# Substitutions in a minibinder against a HypC/HybG/HupF family chaperone

Target, a bacterial hydrogenase formation chaperone: MCLSVPSKVVEIHAGDAATVETMGVQRQVSLALMPEAVELGDYVLIHVGFAMNKIDEADALESLALYQEMIALMDAPHESN

Starting minibinder, 71 residues: SEEELRKVFEKIFKKQDPSLVPYAGDFQDIVKEARESGKAEALAKAAEGKVPESDRDQFIMKAEQLLALAQ

Computed backbone of the complex, before any changes:
């Protein structure tokens, strides 16, 4: 199973729920399957509405930067070529 | 540009899927074609003959994931 896009924990709720932000979009996910405790500002990988793993912040930011660059290059306006 | 996009794919593969690094150029071509056609079946056909069968499933799965991000 490929868990490729890091999401930042921006709010933690009662009942093993959290709000995460992925490239500007917020969503609620369950923390019920996490193998370790989660704190505000942690980066996690999401699968089908569940946070699955915590990843290192530097690694998460590098991956997000690469994805954002990819998206920008694929959505670039028409070029005269 | 296409050159810049290829370099980004190489960086992603180096980090997440090292076995796919040799196919970064083919990956770019196949993703471009699949996006233009709008059909996932184009990924499997385009990978045929360019990616060894042993790596083909991983290649297609990664392409689907990255195309989903770009939509």
């Amino acid at each position: 199973m490929c868990l490729s896009v890091p999401s930042k924990v921006v709010e933690i709720h009662a009942g093993d729920a959290a709000t995460v932000e992925t490239m500007g979009v917020q969503r609620q996910v369950s923390l019920a399957l996490m193998p370790e405790a989660v704190e505000l500002g942690d980066y996690v990988l999401i699968h089908v509405g569940f946070a699955m793993n915590k990843i290192d912040e530097a690694d998460a930011l590098e991956s997000l930067a690469l994805y954002q660059e990819m998206i920008a290059l694929m959505d670039a306006p028409h070029e005269s070529n | 540009s296409e050159e810049e996009l290829r370099k980004v794919f190489e960086k992603i593969f180096k980090k997440q899927d090292p076995s796919l690094v040799p196919y970064a150029g083919d990956f770019q071509d196949i993703v471009k074609e699949a996006r233009e056609s709008g059909k996932a079946e184009a990924l499997a056909k385009a990978a045929e003959g360019k990616v060894p069968e042993s790596d083909r499933d991983q290649f297609i799965m990664k392409a689907e994931q990255l195309l989903a991000l770009a939509q």

The site centred on a hydrophobic helical face of the target (Leu66, Tyr67, Met70, Leu73 and Met74), flanked by acidic Asp59, Glu62 and Asp75 and adjoining the target's N-terminal loop. Binder helices 1, 2 and 4 covered it. All structures and effects on binding described here were computed by a prediction model, not measured in a laboratory.

Each trial altered the parent, meaning the best binder so far. Below, residues are the binder's unless assigned to the target.

## Trial 1

The substitutions p.Leu5Met and p.Lys15Val changed helix 1. Leu5 had rested against target Met70, Leu73 and Met74, while Lys15 formed salt bridges with target Asp59 and Glu62. The variant scored far below the parent and was dropped. It could not be placed reliably, possibly because valine cannot pair with acidic groups.

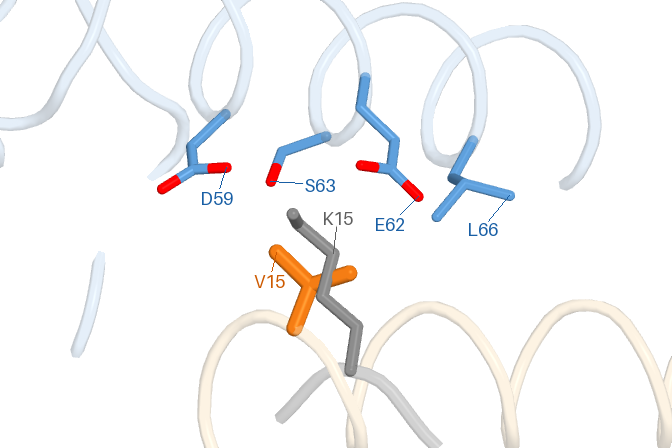
Position 15 in p.Lys15Val (old side chain gray, new orange), with target Asp59, Glu62, Ser63 and Leu66 in blue. Only one of the repeated predictions is pictured each time, with dashes for its possible hydrogen bonds; the description keeps to bonds found in a majority of the models.

## Trial 2

Before p.Arg35Lys and p.Gln65Glu, Arg35 had engaged target Met74 and Asp75, and Gln65 had touched target Cys2. The result was about level with the parent, which was retained. Lys35 kept only the salt bridge to target Asp75, while Glu65 added target Leu3 and Gln16 hydrogen-bonded to the backbone of target Ser4. Gains may have offset losses.

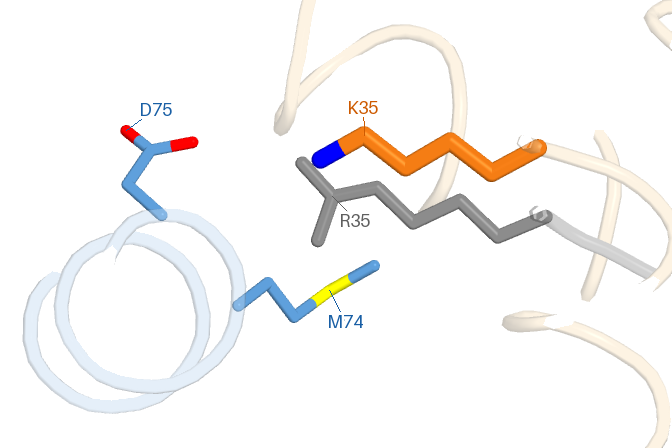
The p.Arg35Lys substitution beside target Met74 and Asp75.

## Trial 3

In p.Glu2Gly and p.Asp17Asn, neither original residue, in helix 1 and a loop respectively, had consistently touched the target. This design scored above the parent and replaced it. The new residues also lacked stable contacts, leaving the gain unexplained.

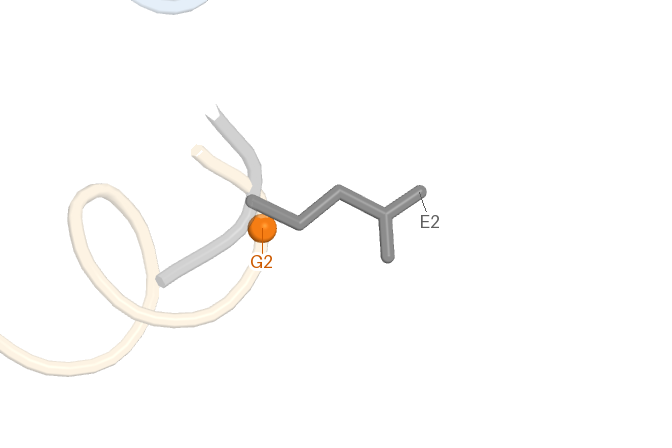
The p.Glu2Gly substitution, with no target residue near enough to draw.

## Trial 4

This trial combined p.Gln16Glu, p.Phe27Met and p.Lys62Met. Gln16 had hydrogen-bonded to target Tyr67, Lys62 had grazed target Leu3, and Phe27 had no lasting target contact. Scoring far above the parent, the variant was carried forward. Glu16 lay against target Leu3 and hydrogen-bonded to both backbone and side chain of target Ser4; Met62 also met that leucine, while Met27 stayed off the interface. A carboxylate accepting hydrogen bonds and a nonpolar partner for leucine plausibly secured the target's N-terminal loop, although no substitution was isolated.

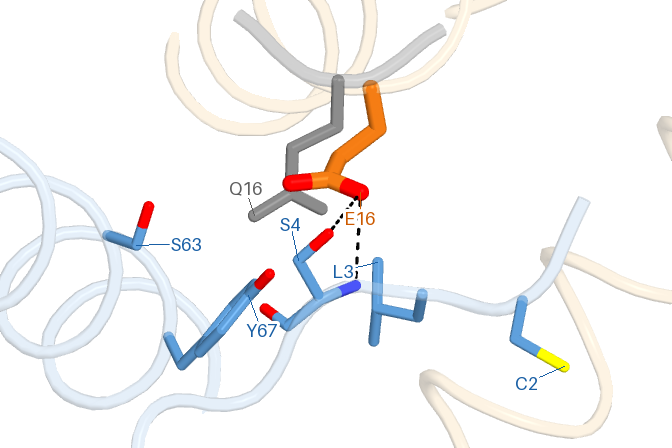
The p.Gln16Glu substitution with target Leu3, Ser4 and Tyr67.

## Trial 5

Next came p.Lys15Glu and p.Leu69Ala. Lys15 had paired with target Glu62, and Leu69, on helix 4, had nestled among target Leu3, Val5, Met23 and Tyr67. The pair scored far below the parent. No dependable binding arrangement emerged; charge repulsion and lost hydrophobic bulk were both plausible causes.

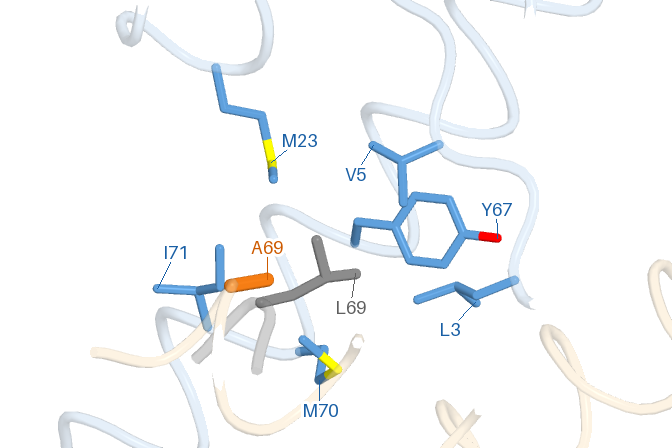
The p.Leu69Ala substitution among target Leu3, Val5, Met23 and Tyr67.

## Trial 6

Here p.Lys15Ala and p.Leu69Met revisited those positions, alongside p.Lys11Met at a residue touching target Leu66. Together they scored far below the parent. Met11 preserved its contact, but Ala15 lost hold of the target and Met69 no longer reached target Leu3. The missing salt bridge probably contributed.

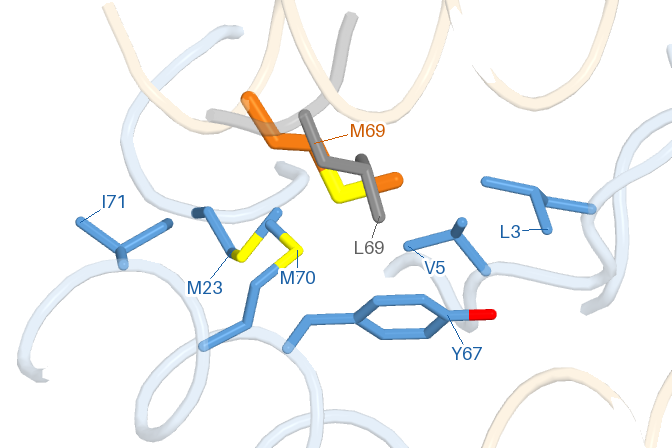
The p.Leu69Met substitution among target Leu3, Val5, Met23 and Tyr67.

## Trial 7

The substitutions were p.Ile12Leu, p.Lys15Arg and p.Lys32Asn. Ile12 had lain against target Leu66, Tyr67 and Met70, Lys15 against target Glu62 and Ser63, and Lys32 had brushed target His78. The design scored far below the parent. Arg15 retained the salt bridge, but Leu12 lost target Met70, Leu69 lost target Leu3, and Asn32 had no stable partner. Altered branching at position 12 may have loosened the hydrophobic fit.

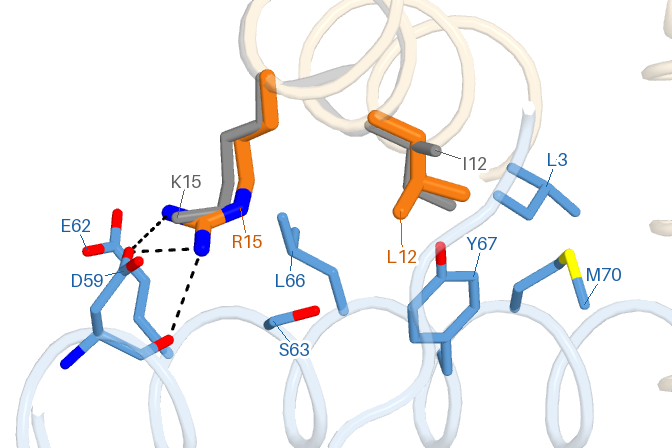
The p.Lys15Arg and p.Ile12Leu substitutions facing target Asp59, Glu62, Leu66, Tyr67 and Met70.

## Trial 8

With p.Phe9Tyr, p.Ile12Phe and p.Arg35Gln, two neighbours of target Met70 changed, as did the arginine holding target Met74 and Asp75. This combination scored far below the parent. Both new rings contacted the target, but Gln35 lost the salt bridge and backbone hydrogen bond, and Glu16 separated from target Ser4. The bulkier Phe12, now reaching target Leu3, may have disturbed that loop.

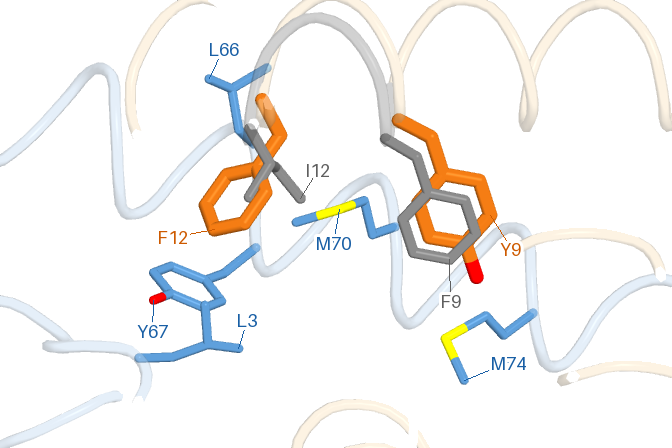
The p.Ile12Phe and p.Phe9Tyr substitutions near target Leu3, Leu66, Tyr67 and Met70.

## Trial 9

This trial introduced p.Phe9Trp, p.Lys15Asp and p.Leu69Val, at residues that had met target Met70, Glu62 and the cluster around Val5, respectively. It scored far below the parent. The binder's placement was uncertain, so crowding by tryptophan, repulsion of aspartate and the shorter reach of valine remained possibilities only.

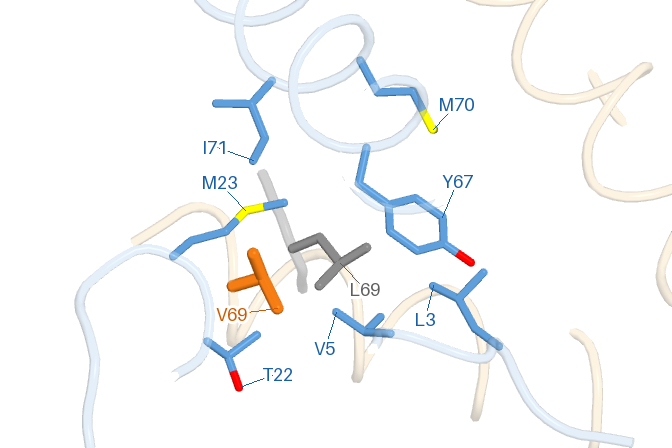
The p.Leu69Val substitution with target Leu3, Val5, Met23 and Tyr67.

## Trial 10

The substitutions p.Leu5Ala, p.Phe9Ser and p.Glu16Asp shortened two side chains covering target Met70 and the one bonded to target Ser4. The variant scored far below the parent. The binder shifted: Ala5 kept only target Leu73, Ser9 scarcely reached target Met70, and Asp16 lost the hydrogen bonds. Reduced hydrophobic cover likely helped unseat helix 1.

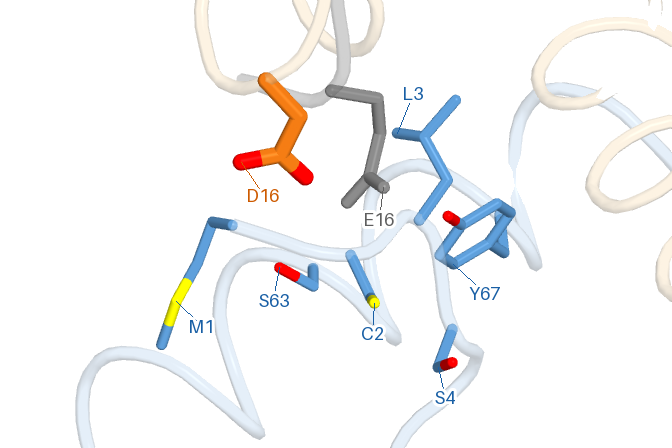
The p.Glu16Asp substitution near target Leu3, Ser4 and Tyr67.

## Trial 11

Before p.Glu4Ala, p.Phe9His and p.Gln65Val, Glu4 had touched target Leu73, Phe9 target Met70, and Gln65 target Cys2 and Leu3. These changes scored below the parent. Ala4 and His9 kept their partners, but Val65 lost target Cys2 and a hydrogen bond to the backbone of target Leu3. A more polar ring beside the target's methionine may also have been costly.

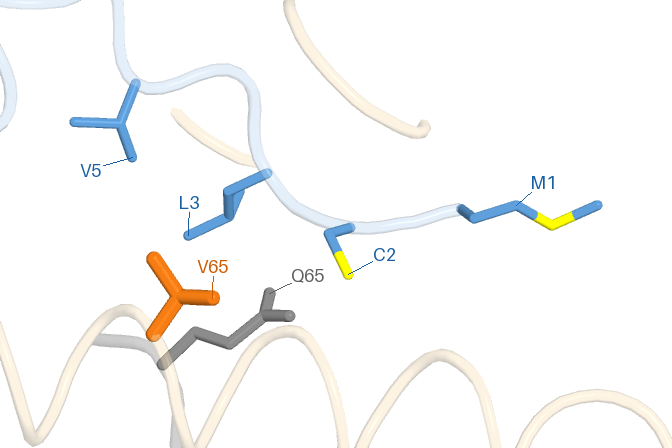
The p.Gln65Val substitution beside target Cys2, Leu3 and Val5.

## Trial 12

Helix 4 received p.Gln65Asp, p.Leu66Asn and p.Leu67Met. Gln65 had bonded to target Leu3, Leu66 had contacted target Leu3 and Met70, and Leu67 had skimmed target Met74. The design scored far below the parent. Asp65 hydrogen-bonded to the target's loop backbone, yet Asn66 lost target Leu3, Glu16 lost much of its hold on that loop, and Met67 made no consistent contact. Polar asparagine was probably ill suited between two nonpolar target residues.

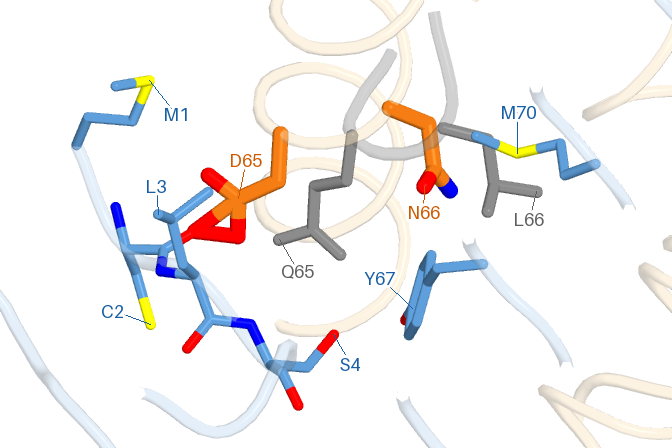
The p.Gln65Asp and p.Leu66Asn substitutions with target Cys2, Leu3, Ser4 and Met70.

## Trial 13

The pair p.Glu16Asp and p.Met62Phe altered two residues touching target Leu3, the first also bonded to target Ser4. It scored far below the parent. Asp16 still hydrogen-bonded to target Ser4 and added target Tyr67, while Phe62 spread across target Met1, Cys2 and Leu3. Although Lys15 lost some packing with target Glu62, the contacts did not readily explain so large a drop.

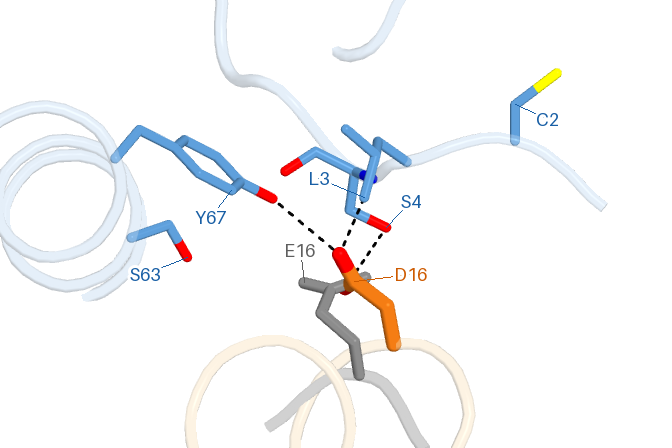
The p.Glu16Asp substitution with target Leu3, Ser4, Ser63 and Tyr67.

## Trial 14

Here p.Lys15Asp, p.Arg35Met and p.Gln65Tyr replaced the partners of target Glu62, Asp75 and Leu3, respectively. The variant scored far below the parent. No trustworthy pose was found, perhaps because the positive charges facing both acidic ends of the site were gone.

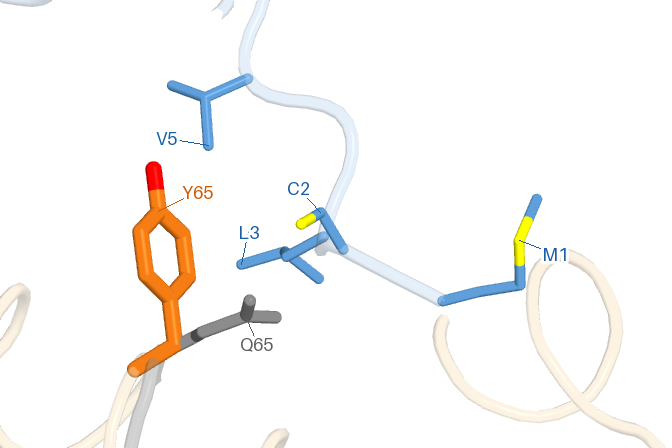
The p.Gln65Tyr substitution, overlaid on the parent's pose, near target Cys2, Leu3 and Val5.

## Trial 15

Of the residues changed by p.Glu4Phe, p.Phe13Leu and p.Ile30Val, only Glu4 had consistently touched the target, at Leu73. The design scored above the parent and succeeded it. Phe4 only grazed that leucine, and Leu13 and Val30 stayed off the interface. The contacts offered no explanation, though packing within the binder may have changed.

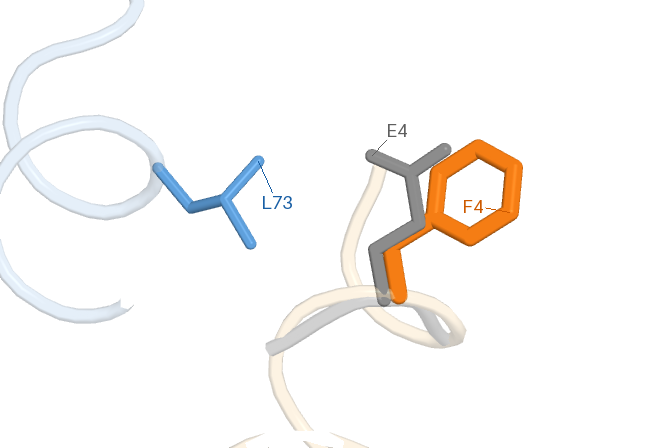
The p.Glu4Phe substitution beside target Leu73.

## Trial 16

The substitutions p.Glu36Asp and p.Gln65Glu affected contacts with target Asn81 and with target Cys2 and Leu3, respectively. The variant scored on a par with the parent and was not adopted. Asp36 lost its contact, and Glu65 merely rested against target Leu3, suggesting that the forfeited interactions mattered little.

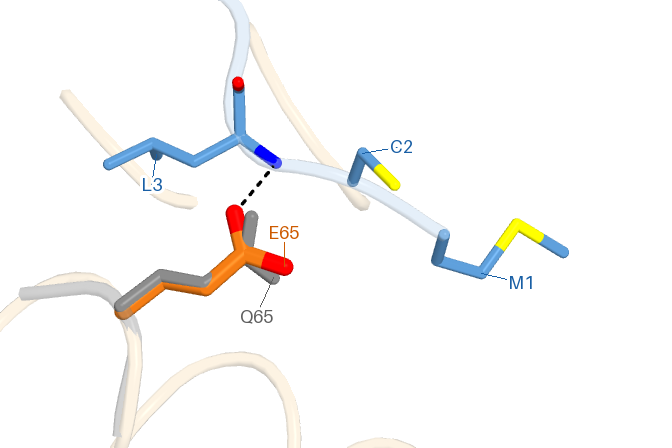
The p.Gln65Glu substitution with target Met1, Cys2 and Leu3.

## Trial 17

Before p.Ile12Asn and p.Lys32Tyr, Ile12 had sat against target Leu66, Tyr67 and Met70, while Lys32 touched target Met74 and hydrogen-bonded to the backbone of target Glu79. This pair scored far below the parent. The complex could not be modelled confidently. An amide facing the hydrophobic patch was a likely cause, though Tyr32 may have contributed.

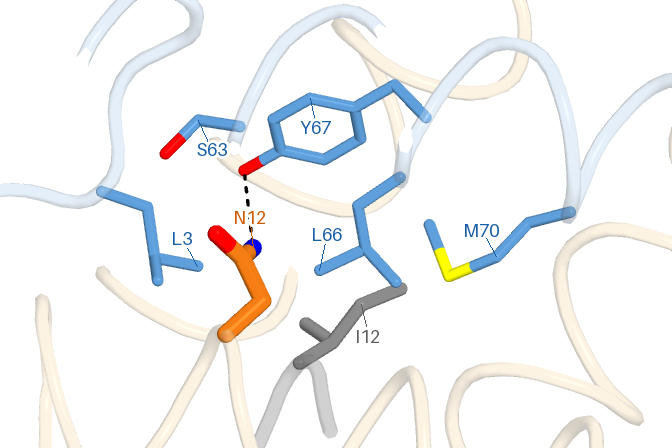
The p.Ile12Asn substitution facing target Leu66, Tyr67 and Met70.

## The resulting design and the target's preferences

The best design came from trial 15: SGEFLRKVFEKILKKENPSLVPYAGDMQDVVKEARESGKAEALAKAAEGKVPESDRDQFIMMAEQLLALAQ

It carried p.Glu2Gly, p.Glu4Phe, p.Phe13Leu, p.Gln16Glu, p.Asp17Asn, p.Phe27Met, p.Ile30Val and p.Lys62Met, and scored far above the start, with a confidently predicted interface.

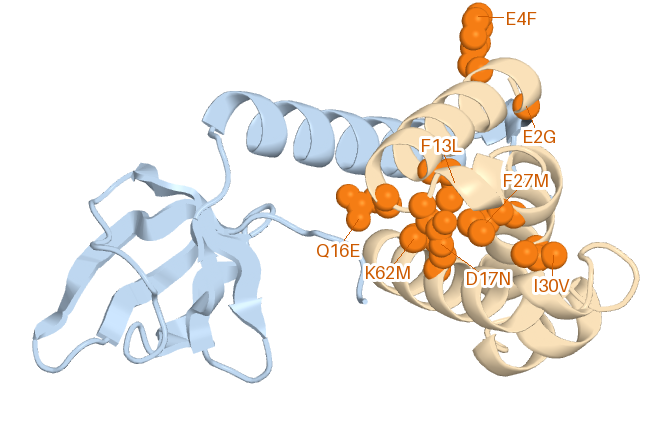
The final complex, with the target pale blue, the binder pale orange and side chains differing from the start as orange spheres.

The predictions favored a hydrophobic centre: Leu5, Val8, Phe9 and Ile12 along the target helix, with Met62, Leu66 and Leu69 around target Leu3. They also favored positive charges at both ends, Lys15 facing target Asp59 and Glu62 and arginine or lysine at position 35 facing target Asp75, together with Glu16 hydrogen-bonding to target Ser4. Position 65 accepted glutamine or glutamate.

Because substitutions always came in groups, individual effects remained inferences. With that caveat, the predictions disfavored neutral or acidic residues at position 15, shortening Glu16, reshaping Ile12 or Leu69, and placing small or polar side chains in the hydrophobic centre.